# A helical minibinder against an Anaerolineae nucleotidyltransferase

The target is a nucleotidyltransferase family protein from an Anaerolineae bacterium, possibly a single domain of it.

Target sequence: MIPESHWRVLGRLCARLEPEGIAWAVTGSAGLALQGVPCDVHDLDIQGDEASVYAIERCFAGEVRQPVHWRQSEAIASHFGILELDGVKVELMGGLQKRLPAGGWEAPVPVGKLRRFVEARGLRIPVLPLEHEYEAYRLMGRTAKAELIKRTIDTQHSRGQ

Starting binder, 81 residues: QQSLRELELEERFYERLLRMAKNPEAREYFYSILQSTRKKIKKHRRRNRRHSSSSSSSSSSSEDEDRSFLESIFSYFASFQ

The two are predicted to dock like this:
């Protein structure tokens, strides 16, 4: 269930970012919930293309909790920052790359190309699609959640007939 | 370059993720990441011992910021378990 505070923040994000043509998308549990997967939502997770997260930071300059900059760990690399909008922690990851098992790094997630839009509460909200999230959850060993995502995808296809 | 402190925090997070992982692919993945992290820690400890100071002090990030990023990574991966 998406809390009312998160709906207000999503409204602000859409209103501020859509006119700018910024390639961003809701991901994580909020992205799943927007697409009909039953899950609890805590933080608001946003992915973008590399330049997008810096543009988002500029759009909300007065509400930056942690400035966006390049961060790299052994497992994940991205441009990372944190906003706080109306008491909601919004995590930004730009150009996210995961470490490959054989070594090296995957290509940055192409958020602008992958994203789809959900219509909800009068908003047109960009999300990373369930198929993308399914692969991520399945590979990382969260089998129950991956199966829940898959059932949601299958239900959508049945209804689309 | 990552500091020794950052690498030691990462080691702790990857040890927890490895203990949580049930899937063989995930276990092998986190094991390989942990081994890479430990190798870098050993390398840093040899360097620090020889020079007796951490002279690469371009601290562009605070300890709080390092922990925030690593906690976001941990939450990201832990939500998969």
């Amino acid at each position: 269930m998406i809390p009312e505070s998160h709906w207000r923040v999503l409204g602000r994000l859409c209103a501020r970012l859509e006119p700018e043509g910024i390639a961003w998308a809701v991901t994580g549990s909020a992205g799943l919930a927007l697409q009909g997967v039953p899950c609890d939502v805590h933080d608001l997770d946003i992915q973008g293309d590399e330049a997008s997260v810096y543009a988002i930071e500029r759009c909300f300059a007065g509400e930056v909790r942690q400035p966006v900059h390049w961060r790299q760990s052994e497992a994940i690399a991205s441009h990372f920052g944190i906003l706080e909008l109306d008491g909601v922690k919004v995590e930004l990851m730009g150009g996210l790359q995961k470490r490959l098992p054989a070594g090296g790094w995957e290509a940055p997630v192409p958020v602008g190309k992958l994203r789809r839009f959900v219509e909800a509460r009068g908003l047109r909200i960009p999300v990373l699609p369930l198929e993308h999230e399914y692969e991520a959850y399945r590979l990382m060993g969260r089998t129950a959640k991956a199966e829940l995502i898959k059932r949601t995808i299958d239900t959508q296809h049945s209804r689309g007939q | 370059q990552q500091s020794l402190r950052e690498l030691e925090l990462e080691e702790r997070f990857y040890e927890r993720l490895l203990r949580m992982a049930k899937n063989p692919e995930a276990r092998e993945y986190f094991y390989s990441i942990l081994q890479s992290t430990r190798k870098k820690i050993k390398k840093h400890r040899r360097r620090n011992r020889r020079h007796s100071s951490s002279s690469s002090s371009s601290s562009s990030s605070s300890e709080d910021e390092d922990r925030s990023f690593l906690e976001s990574i941990f939450s990201y991966f832990a939500s998969f378990q």

The site comprised a target loop at S73–I76, the neighboring strands bearing R71 and F80, a loop at R99–P101, and the helical region around M140. All three binder helices reached it.

Nothing was measured in the lab, and every structure and effect described here is a computer prediction. Each variant was built on, and compared with, the reference, meaning the best design up to that point. Substitutions always refer to the binder.

## Nonpolar contacts around target I76, F80 and M140

F69→V + F77→L had a strongly negative predicted effect. In helix 3, binder F69 had rested against target R71, Q72 and F80, and binder F77 against target A75, I76 and M140. The variant could not be placed reliably on the target. Smaller aliphatic groups may have failed to cover what the rings had covered.

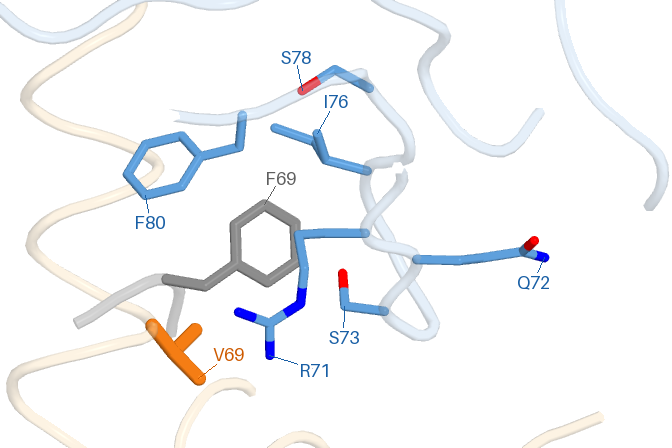
F69→V overlaid on the reference pose near target R71, Q72 and F80, with the old side chain gray, the new one orange and target residues blue. Throughout, dashed lines are the polar contacts of just the one model drawn; only those that persist from model to model count as bonds in the text.

Q2→D + I33→E + I73→M was predicted to be very harmful, leaving the binding mode uncertain. Binder Q2 had grazed target Q72–E74, I33 had lain against target E74, A75 and R99, and I73 against target I76. Two new carboxylates near the target's acidic E74 could have been repelled, although neither was tested alone.

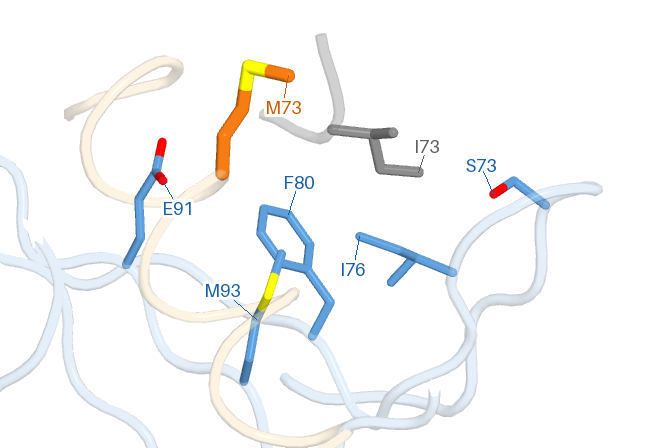
I73→M overlaid on the reference pose, with target I76, F80 and M93.

For N23→E + F30→Y + F69→Y, the predicted effect was again strongly negative, and no dependable complex emerged. Binder N23 had touched target G141, F30 had touched target M140, and F69 had sat by the target strands. Tyrosine keeps the ring but adds a hydroxyl, which can be costly to bury without a partner.

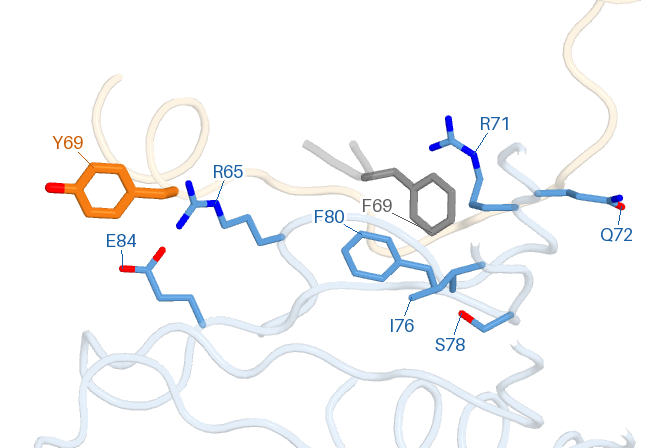
F69→Y overlaid on the reference pose beside target R71, Q72 and F80.

S68→N + Y76→A + A78→F was predicted to be harmful. Binder N68 improved on serine's faint contact by hydrogen bonding to target Q66 and touching I82, while the new F78 reached target M140 and R142. However, binder A76 traded tyrosine's packing on target I76 for a backbone hydrogen bond to target Y137, and binder F77 left target A75. The added contacts apparently did not repay the lost cover over the target loop.

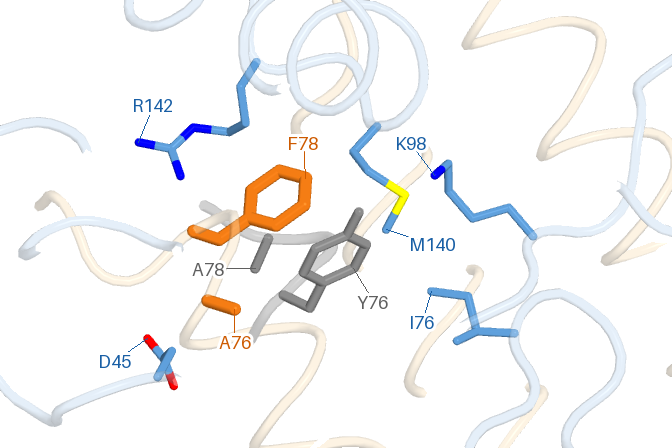
Y76→A + A78→F, with target I76, K98, M140 and R142.

E10→I + N23→I + F30→W had a large negative predicted effect and gave no trustworthy placement. Binder E10 had touched target S73 and hydrogen bonded to the target E74 backbone, a bond that an isoleucine side chain cannot make. Binder I23 and W30 may also have been awkward fits where the old residues had met target G141 and M140.

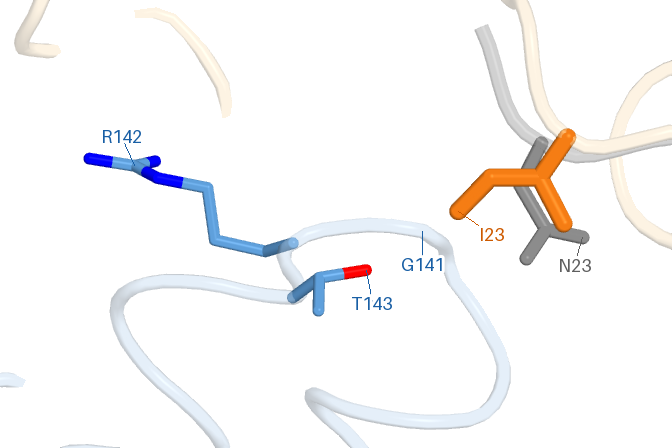
N23→I overlaid on the reference pose near target G141, R142 and T143.

## The binder's N-terminus and the flanks of target E74

Q2→R + D66→I was predicted to be helpful and became the reference. Where glutamine had only brushed the target loop, binder R2 lay along target S73 and formed a salt bridge with target E74. Binder I66 gave up aspartate's salt bridge to target R71, but binder E65 took over that pairing. The design thus gained a charge pair while keeping the target arginine partnered, a plausible source of the improvement.

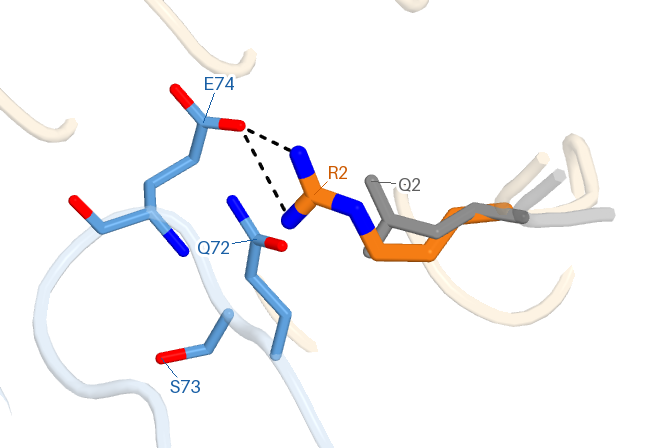
Q2→R beside target Q72, S73 and E74.

The predicted effect of S3→P + E6→Q + T37→V was positive, and all three were carried forward. Binder E6 had no persistent contact in the reference, whereas Q6 hydrogen bonded to the target Q72 backbone. Unlike a carboxylate, an amide can donate such a bond. Binder V37 settled against target E74, which threonine had hardly reached. Binder position 3 made no lasting contact either way, so contacts did not reveal its role.

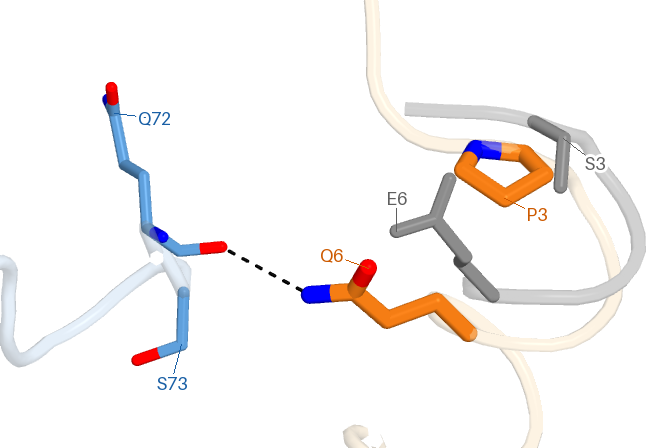
E6→Q + S3→P, with target Q72 and S73.

E25→D + F30→E + V37→G was predicted to be severely harmful, and its position on the target was unresolved. Binder E25 had lacked a stable contact, F30 had only skimmed target M140, and V37 had leaned on target E74. Glycine removed that last contact and may have loosened helix 2, while glutamate probably suited the nonpolar surroundings of position 30 poorly.

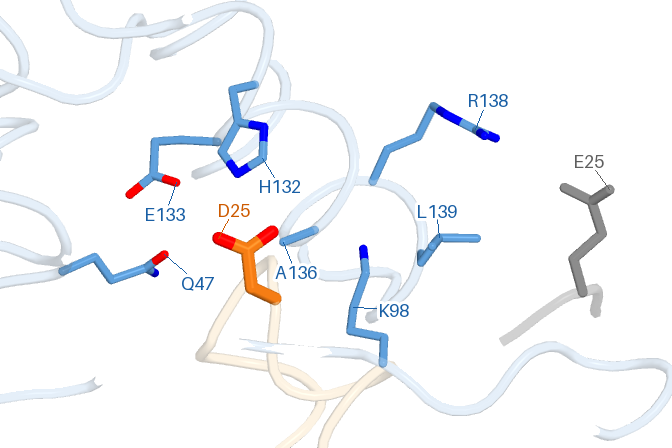
E25→D overlaid on the reference pose, with target A136, R138 and L139.

R2→M + Q6→W had a negative predicted effect. Binder M2 still lay on target S73 and E74 but could not form arginine's salt bridge. Binder W6 leaned on target R71 instead of bonding to the target Q72 backbone, and binder Y14 lost its bond to the target E74 backbone. Nonpolar bulk seemed a poor replacement for these polar links.

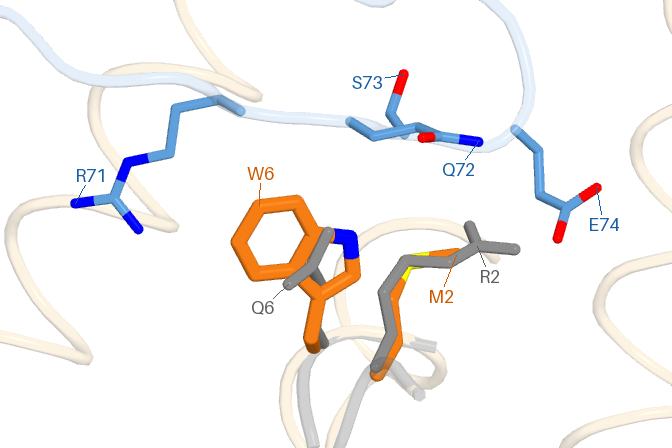
R2→M + Q6→W alongside target R71, Q72, S73 and E74.

## Helices 2 and 3 across the site

Y29→D + S36→R was predicted to be harmful. Binder Y29 had hydrogen bonded to the target R99 backbone and rested on target P101, while the short D29 held neither. Binder R36 replaced serine's hydrogen bond to target E74 with a salt bridge, but binder I33 slipped from target R99 and F77 from target A75. Losing the tyrosine may have outweighed the extra charge pair.

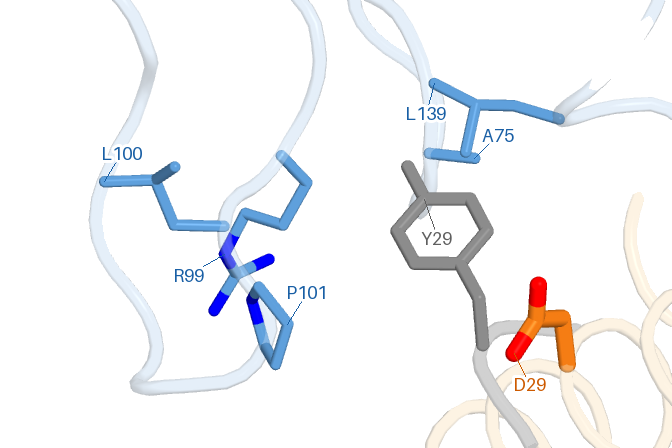
Y29→D near target R99, L100 and P101.

E65→Q + S72→A was predicted to be harmless but no better, so it was not kept. Binder Q65 still touched target Q66 and held target R71 by a hydrogen bond instead of a salt bridge. Binder A72 stayed against target F80 without serine's bond to target E91. Neither original polar interaction appeared essential here.

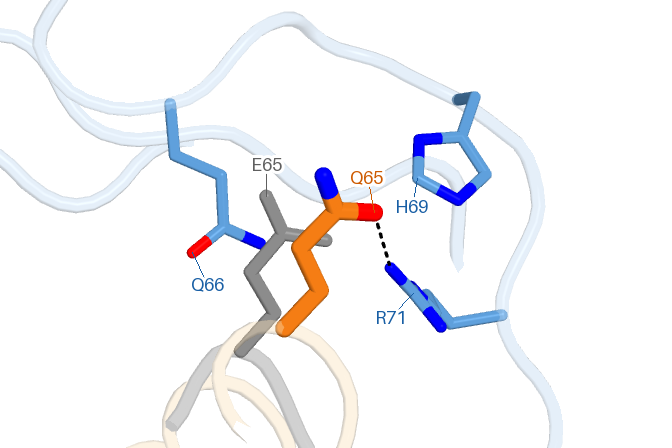
E65→Q with target Q66, H69 and R71.

With S36→G + F80→M, the predicted effect was positive, and this variant became the reference. Binder F80 had lain against target Y137 and K145. Its replacement packed on target Y137 and M140 and made a backbone hydrogen bond to target T143, while binder E25 reached target G141. Binder G36 surrendered serine's hydrogen bond and packing with target E74. Flexible methionine may have seated the end of helix 3 better, though the two substitutions were not separated.

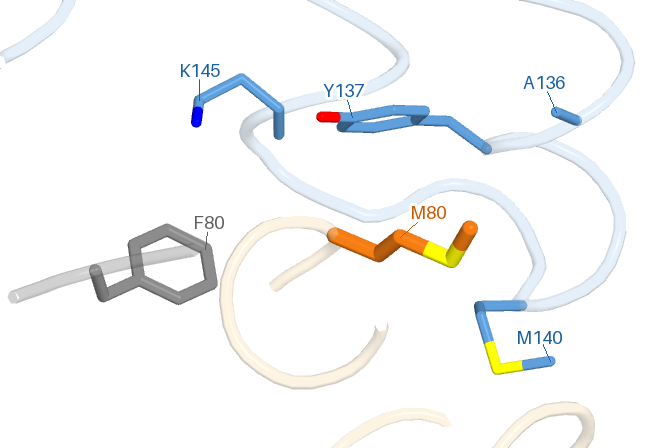
F80→M near target Y137, M140 and K145, with the preceding binder overlaid on the new pose.

I33→M + S72→M + Q81→E was predicted to be harmful. Binder M33 kept isoleucine's partners, target E74, A75 and R99. Binder M72 stayed on target F80 and reached target M93, but lost serine's bond to target E91. The binder's last residue shifted its faint contacts from target T143–K145 to D40 and H42. Binder E25 also left target G141, yet the contacts pointed to no clear cause.

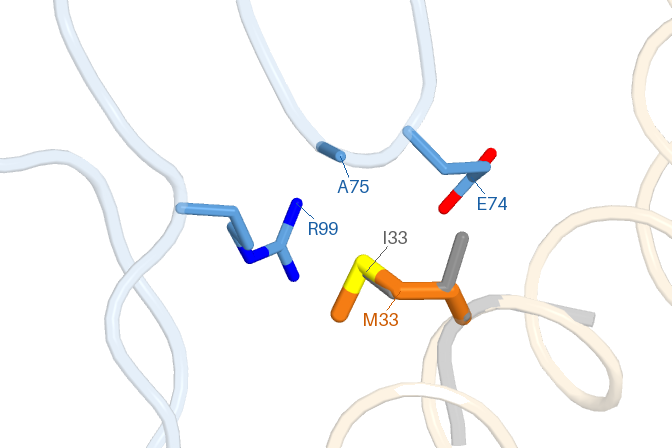
I33→M against target E74, A75 and R99.

The predicted effect of N23→E + A26→Q was negative. Binder E23 moved from asparagine's spot on target G141 to hydrogen bond with the backbone of target T143 and A144. Binder Q26 bonded backbone to backbone with target G141, whereas alanine had sat on target M140. Meanwhile, binder Y29 lost its hold on target R99 and P101, and F30 left target M140. The new bonds seemingly came with a shift of helix 2 away from better contacts.

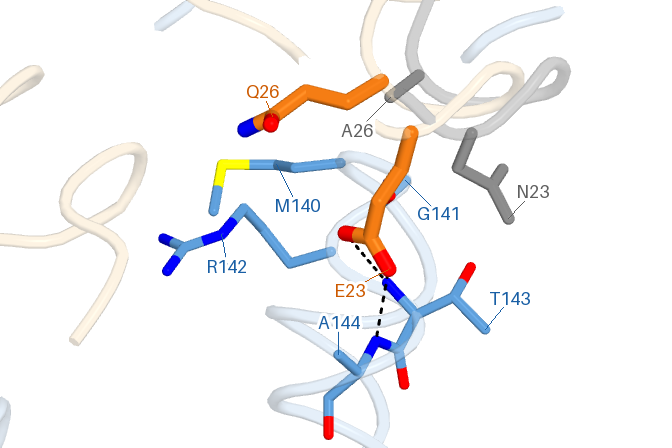
N23→E + A26→Q along target M140–A144.

S62→E + I73→V was predicted to be neutral and was not adopted. Binder E62 formed a salt bridge with target R71 where serine had made no regular contact, and V73 met target I76 as isoleucine had. With binder E65 already paired to that arginine, a second acid may have had little to add.

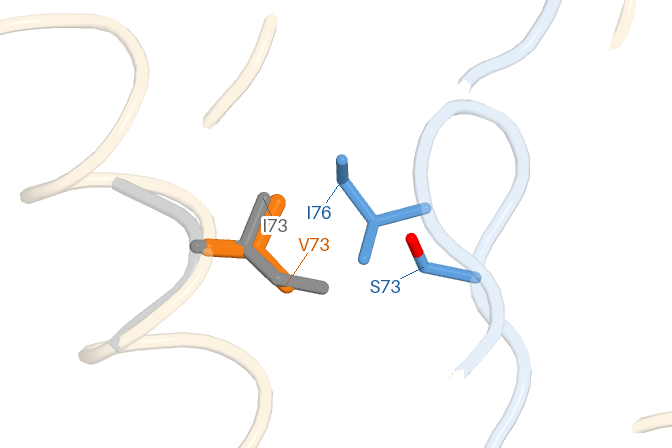
I73→V next to target S73 and I76.

## The resulting interface

The best design carried Q2→R + S3→P + E6→Q + S36→G + T37→V + D66→I + F80→M. It was predicted to be far better than the start, with a confidently modelled interface.

Final sequence: QRPLRQLELEERFYERLLRMAKNPEAREYFYSILQGVRKKIKKHRRRNRRHSSSSSSSSSSSEDEIRSFLESIFSYFASMQ

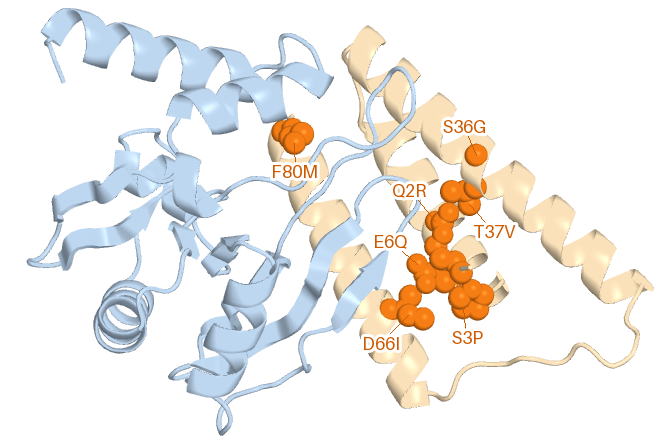
The whole final complex, with the target pale blue, the binder pale orange and side chains that differ from the start as orange spheres.

Because substitutions came in groups, the preferences of individual positions were inferred. The predictions favored enclosing the target S73–I76 loop with arginine at binder position 2, hydrogen-bonding side chains at 6, 10 and 14, and branched nonpolar ones at 33 and 37. In helix 2, they favored Y29 against target R99 and P101, with a small residue at 26 and phenylalanine at 30 by target M140.

In helix 3, they favored aromatic cover from binder F69, Y76 and F77, isoleucine or valine at 73, a small residue at 72, and methionine at 80 against target Y137 and M140. One polar partner for target R71 appeared sufficient.

The predictions disfavored variants that shrank these aromatics, added acids at binder positions 2, 30 or 33, or gained polar bonds at the expense of established packing.